Interviewer: The target is bacterial large ribosomal subunit protein uL6: MSRIGKKPIDIPKGVTVSLAGDTVTVKGPKGELTRNIVAGIRLETAGDQILVQCEKEGKQEGAYRGLVRALVANMVEGVTNGFERVLEINGVGYRAEVKGSALNLSLGYSHPIEYALPKGISAEVEKQTKIIVRGIDKELVGATAAKIRSFRKPEPYKGKGVKYAEERIVRKAGKAGKK

The starting minibinder is: GSELSDEELLEYKIRLVYDAVDFGDEEAYEVVVELIKHAPPEQKEMLLKFLKEFGDDPAFKDVVEKILEEVNQQ

In silico complex, binder last:
């Protein structure tokens, strides 16, 4: 598993990956992403794959290769298929709606929450309780979903609040551990 | 392009922590463990601080503790 950085990245048809200086640009059907990366990394094209290579050997350099490989793979997936996170709202009277580029949430506080979605992120709300967060930047989609969930995280015992749809609510496990 | 600053590099590491913790992205999990193990001391401290924030949420406590155990394995 320490070999993740050496794993080739498959490049789908219609996707291009380029490195200019320390800036990686990935273009695909759903858009374009650009990132700065650490120095000392090269991208080698081999047919329809890209290999992430280190200029120098070392544990730190190997870890940076893994970081860059993971980043570029996410960029490729994002511009190809996009990413989404699905959130669900539990609780009587709790609901959400999309208003323009913002998400309005009623979560039992004295005021509704108006949350402006980051650039590159869209949301869709179904039945006022299912929020679908979408974008081509995986980390931004994940961070946005986490932020929305943070407005009222699930209660430890009843699960009222905002949760990930595929999240395994650890109501029972929250009591465990060695403590 | 120029080199990433220490702060920018830390941001990318933190974003991968979200991937590993959020829905069990196995590849992200492995990369996060290796990055923390080999991070300079100041970056490691900051990454561990952010992991602690995730670990305060009972839903993520177990996966965060698992990451911390692996990071401390030699």
């Amino acid at each position: 598993m320490s070999r993740i950085g050496k794993k080739p990245i498959d490049i789908p048809k219609g996707v291009t990956v380029s490195l200019a200086g320390d800036t990686v640009t990935v273009k695909g059907p759903k858009g374009e992403l650009t990132r700065n990366i650490v120095a000392g990394i090269r991208l080698e094209t081999a047919g329809d794959q890209i290999l992430v290579q280190c200029e120098k050997e070392g544990k730190q350099e190997g870890a940076y290769r893994g970081l860059v490989r993971a980043l570029v793979a996410n960029m490729v997936e994002g511009v190809t298929n996009g990413f989404e996170r699905v959130l669900e709202i539990n609780g009587v009277g709790y609901r959400a709606e999309v208003k323009g580029s913002a998400l309005n949430l009623s979560l039992g506080y004295s005021h509704p929450i108006e949350y402006a979605l980051p650039k590159g992120i869209s949301a869709e709300v179904e039945k006022q309780t299912k929020i679908i967060v979408r974008g081509i930047d995986k980390e931004l989609v994940g961070a946005t979903a986490a932020k929305i969930r943070s407005f009222r995280k699930p209660e430890p015992y009843k699960g009222k609040g905002v949760k990930y749809a595929e999240e395994r609510i650890v109501r029972k496990a929250g009591k465990a551990g060695k403590k | 392009g120029s080199e990433l600053s220490d702060e920018e590099l830390l941001e990318y590491k933190i974003r991968l922590v979200y991937d590993a913790v959020d829905f069990g992205d196995e590849e992200a999990y492995e990369v996060v463990v290796e990055l923390i193990k080999h991070a300079p001391p100041e970056q490691k401290e900051m990454l561990l601080k952010f992991l602690k924030e995730f670990g305060d949420d009972p839903a993520f406590k177990d996966v965060v503790e698992k990451i911390l155990e692996e990071v401390n394995q030699q």

Designer: Every structure and binding outcome here comes from computation rather than experiment.

Interviewer: What does L4Q do to the binder?

Designer: Predicted binding is essentially unchanged. The binder's L4, in a loop, rests against the target's N36, I37 and V38, while glutamine finds no lasting partner. That contact seems dispensable, and the starting design remains the parent sequence.

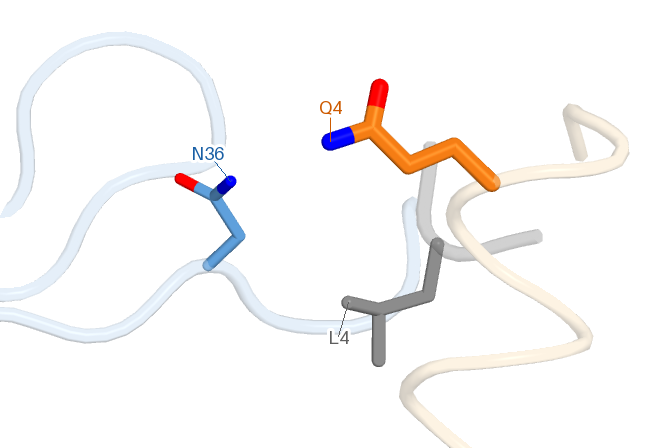
L4Q near the target's N36, with the old binder overlaid on the new pose, the old side chain gray, the new one orange and target residues blue. The close-ups each come from a single predicted structure, whose polar contacts are dashed; the text follows the consensus of the predictions, so the two can differ.

Interviewer: How about F23R/D57W?

Designer: Predicted binding is greatly reduced, and the mutant has no reliable placement. The binder's F23, in helix 1, lies against the target's R85, so arginine would bring like charges together. Tryptophan cannot replace the salt bridges from loop residue D57 to the target's R149 and K153. Either edit could be responsible.

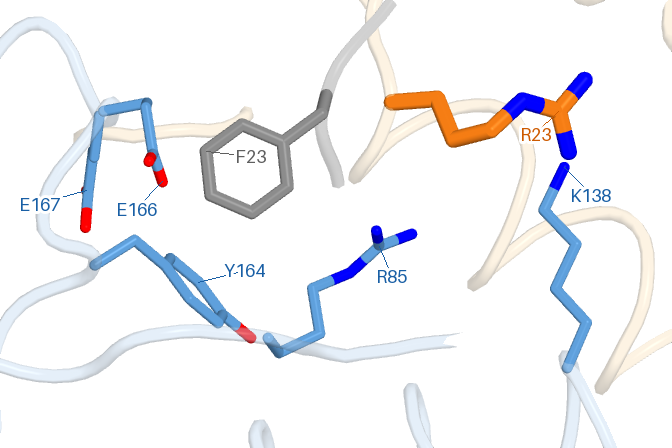
F23R overlaid on the earlier pose, near the target's R85, K138 and Y164.

Interviewer: And L16Q?

Designer: It is predicted to be very damaging, leaving the binding position uncertain. L16, in helix 1, meets the target's L67. A polar amide is probably a poor substitute in that hydrophobic contact.

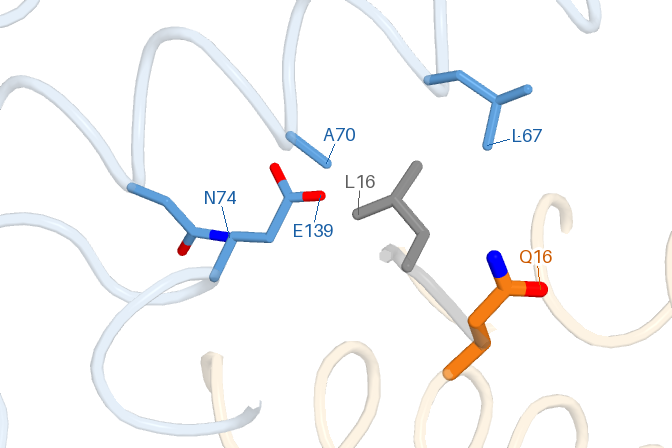
L16Q with the target's L67, A70, N74 and E139.

Interviewer: What happens with L4Y/L16K?

Designer: By the model, this mutant is far less likely to bind, and no convincing arrangement emerges. Given L16Q, I suspect the charged lysine facing the target's L67, though tyrosine beside the target's N36 to V38 may contribute.

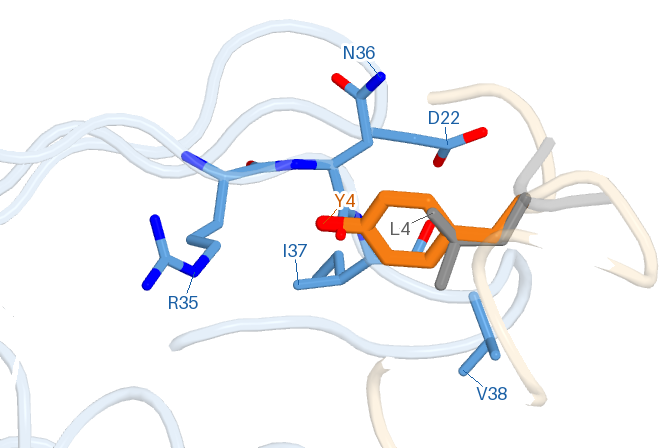
L4Y overlaid on the earlier pose, near the target's R35, N36, I37 and V38.

Interviewer: What about D19I/Y29F?

Designer: Predicted binding is improved, and this becomes the parent sequence. D19, in helix 1, touches the target's K138 but sits near its negatively charged E139. Isoleucine keeps the K138 contact without that repulsion, and the binder's R15 gains a salt bridge to E139. Position 29, in helix 2, has no consistent target contact either way. Charge relief is a plausible explanation, but neither edit is tested alone.

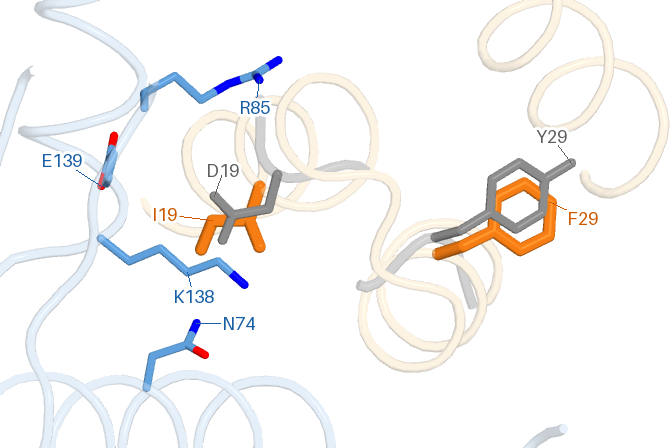
D19I/Y29F, with the target's N74, R85, K138 and E139.

Interviewer: How does A59D fare?

Designer: The edit is predicted to be severely damaging, with no dependable docking position. The binder's small loop residue A59 sits against the target's E167, where aspartate would presumably crowd one acid against another.

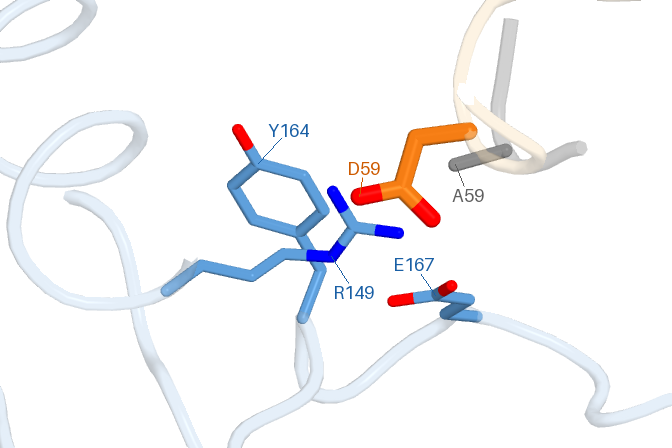
A59D overlaid on the earlier pose, beside the target's R149, Y164 and E167.

Interviewer: And V31S?

Designer: Predicted binding is reduced. V31, in helix 2, nestles against the target's I4 and G66, whereas serine only grazes G66 and L67. Glycine leaves room on a helix surface, and the smaller, polar serine probably fills it less well.

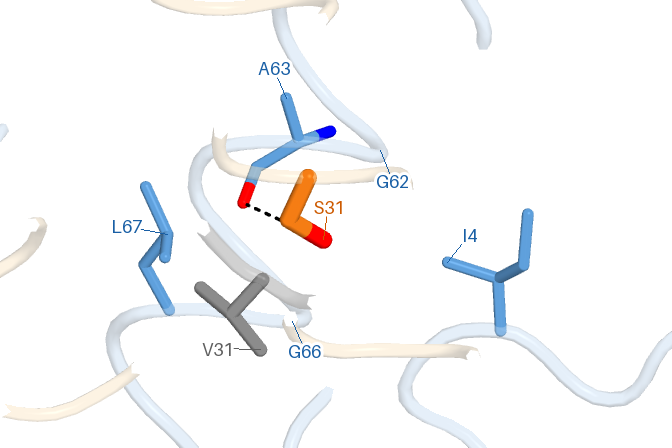
V31S with the target's I4, A63, G66 and L67.

Interviewer: What does E27D do?

Designer: The model makes this mutant less likely to bind. E27, in helix 2, touches the target's I4 and forms salt bridges with its K7 and R69. Aspartate trades these for a contact with the target's M1, and the whole binder shifts. The charge is the same, so reach appears to matter.

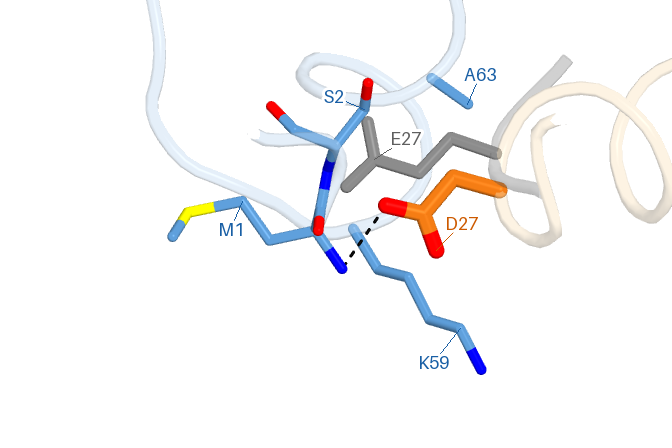
E27D with the old binder overlaid on the new pose, near the target's M1, S2, K59 and A63.

Interviewer: How about D22M?

Designer: It is predicted to be advantageous and joins the parent sequence. D22, in helix 1, has a salt bridge to the target's R85. Methionine gives that up, keeps the backbone hydrogen bond to R85, and reaches the target's G142 and Y164. The binder's F23 also gains contact with the target's V141. Nonpolar packing here seems worth more than the charge pair.

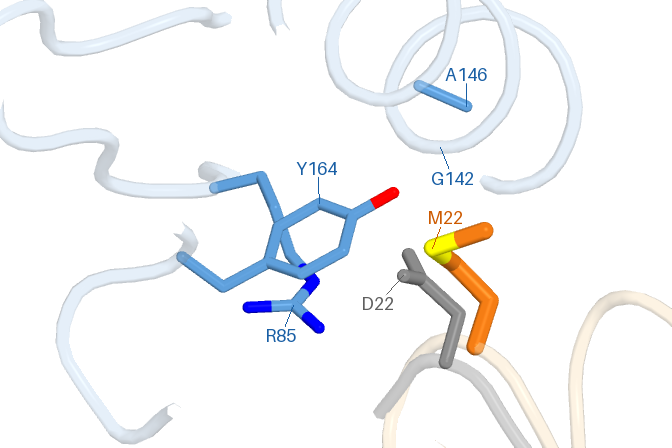
D22M with the target's R85, G142, A146 and Y164.

Interviewer: And L35I?

Designer: This edit is predicted to be tolerated, with no clear gain, so leucine stays. L35, in helix 2, touches the target's A63 and L67. Isoleucine keeps only L67, which is apparently enough.

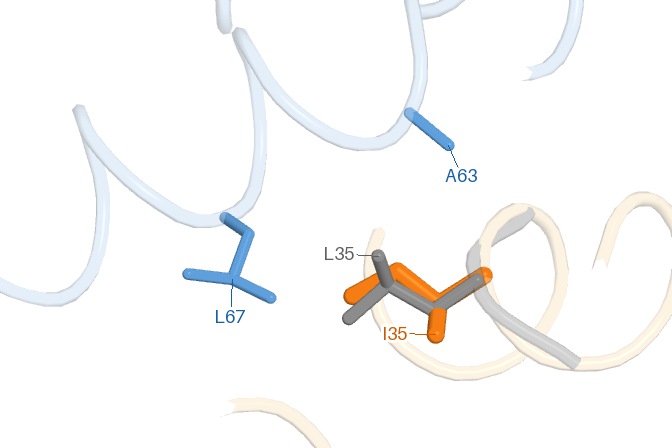
L35I with the target's A63 and L67.

Interviewer: What comes of M22L/E30Q?

Designer: Predicted binding is reduced. Leucine keeps the backbone hydrogen bond to the target's R85 and the contact with G142, but exchanges Y164 for A146. In helix 2, E30 has a salt bridge and hydrogen bond to the target's R3, while neutral glutamine just leans on its I4. Either loss could account for the result.

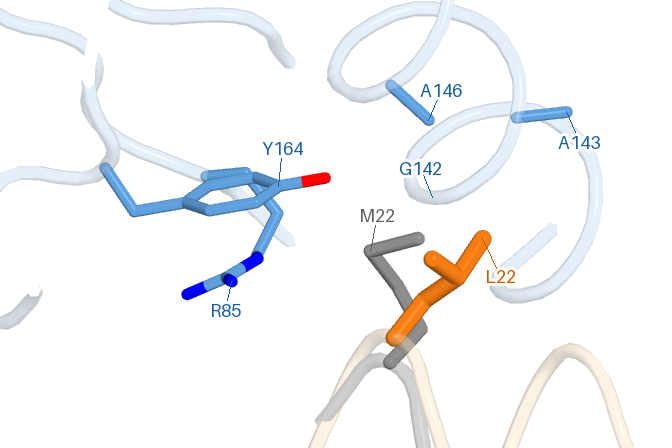
M22L with the target's R85, G142, A146 and Y164.

Interviewer: What about L4Y/L35I?

Designer: This mutant is less likely to bind, by the model. Tyrosine loses L4's contacts with the target's I37 and V38, and isoleucine again loses its A63. Since L35I alone is tolerated, suspicion falls on tyrosine or the combination. Yet L4Q also loses its contacts without a predicted cost, so the contacts don't fully explain this.

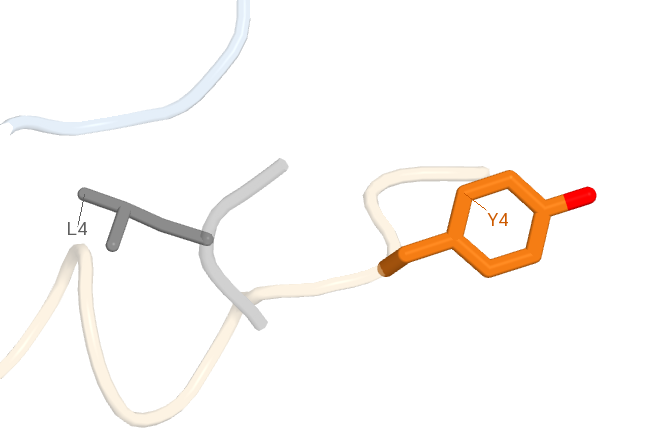
L4Y with the old binder overlaid on the new pose, and no target residue near enough to draw.

Interviewer: And R15E?

Designer: Predicted binding is improved, making this the new parent sequence. R15, in helix 1, pairs with the target's E139 but lies near its positive R35. Glutamate forms a salt bridge with R35 and adds contact with the target's L71. It now sits near the target's acidic D137 and E139, but the gains seem to outweigh that repulsion.

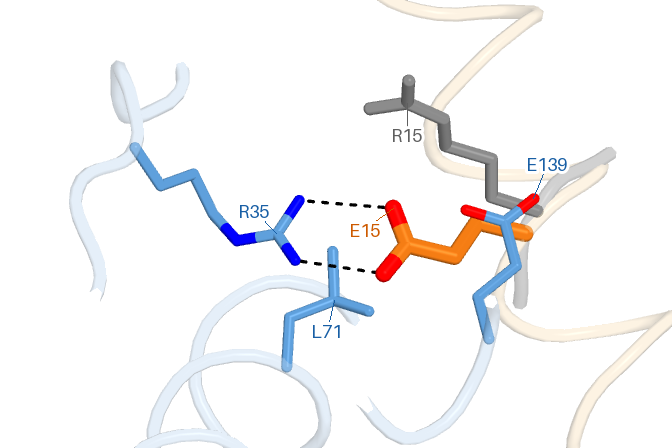
R15E with the target's R35, L71 and E139.

Interviewer: What does A59D do in this parent sequence?

Designer: Predicted binding is again sharply reduced. Alanine touches the target's Y164 and E167. Aspartate keeps Y164, loses E167 and even gains a salt bridge with the target's R149. Those contacts don't explain so large a drop, though the nearby acid may still be the trouble.

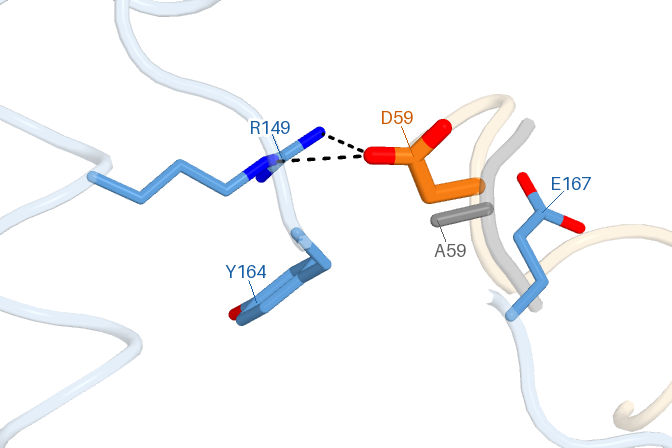
A59D with the target's R149, Y164 and E167.

Interviewer: How about E30R?

Designer: By the model, the mutant is much less likely to bind, and its position is unresolved. Here E30 lies against the target's I4, and in an earlier parent sequence it pairs with the target's R3. Arginine is probably repelled by that positively charged region.

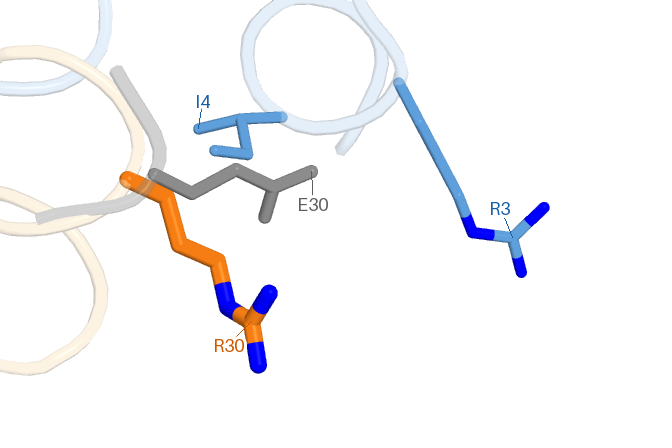
E30R with the target's R3 and I4.

Interviewer: And S2I/A59D?

Designer: The pair is predicted to be highly damaging. The binder's loop residue S2 only brushes the target's V38 and A39, while isoleucine makes a backbone hydrogen bond to the target's D22. Aspartate at 59 again pairs with the target's R149, but loses Y164 and E167. A59D alone does comparable harm, so it is the likely cause.

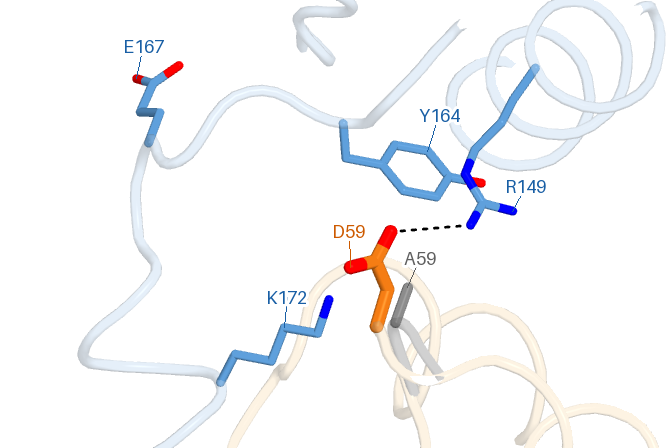
A59D with the target's R149, Y164, E167 and K172.

Interviewer: What does D62E change?

Designer: Predicted binding is about the same, and the edit is not kept. Neither acid at this position in helix 4 keeps contact with the target, so the extra length probably matters little.

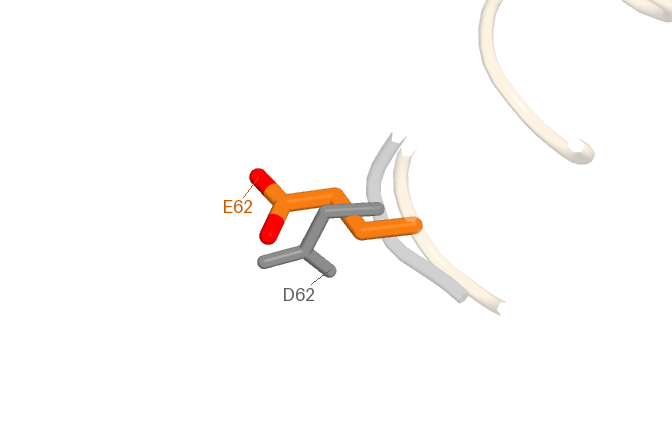
D62E, with no target residue close enough to show.

Interviewer: Which design comes out best?

Designer: The one carrying R15E/D19I/D22M/Y29F, whose predicted binding is greatly improved over the start: GSELSDEELLEYKIELVYIAVMFGDEEAFEVVVELIKHAPPEQKEMLLKFLKEFGDDPAFKDVVEKILEEVNQQ

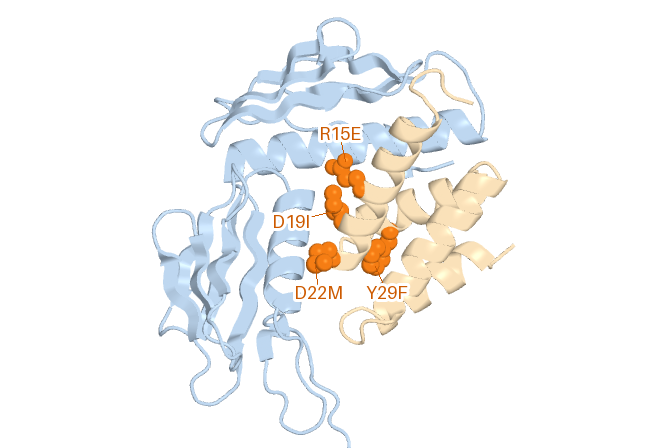
The final complex, with the target pale blue, the binder pale orange and side chains that differ from the start as orange spheres.

Interviewer: So what does this target want from a binder?

Designer: The predictions favor nonpolar side chains at the heart of the interface: the binder's L16 against the target's L67, A70 and L71, V31 against I4 and G66, and leucine or isoleucine at 35 against L67. Methionine suits 22, reaching the target's G142 and Y164. I19 and F23 beside the target's K138 also look useful, though the evidence comes from paired edits.

Around these, the model favors well-placed acids: the binder's E15 for the target's R35, the long E27 for K7, E30 near R3, and probably D57 for R149 and K153. Positions 4 and 62 seem less important, although tyrosine at 4 is suspect.

The predictions argue against polar residues at 16 or 31, a shorter acid at 27, arginine at 30, and aspartate in place of the small A59. A new salt bridge alone does not guarantee better predicted binding.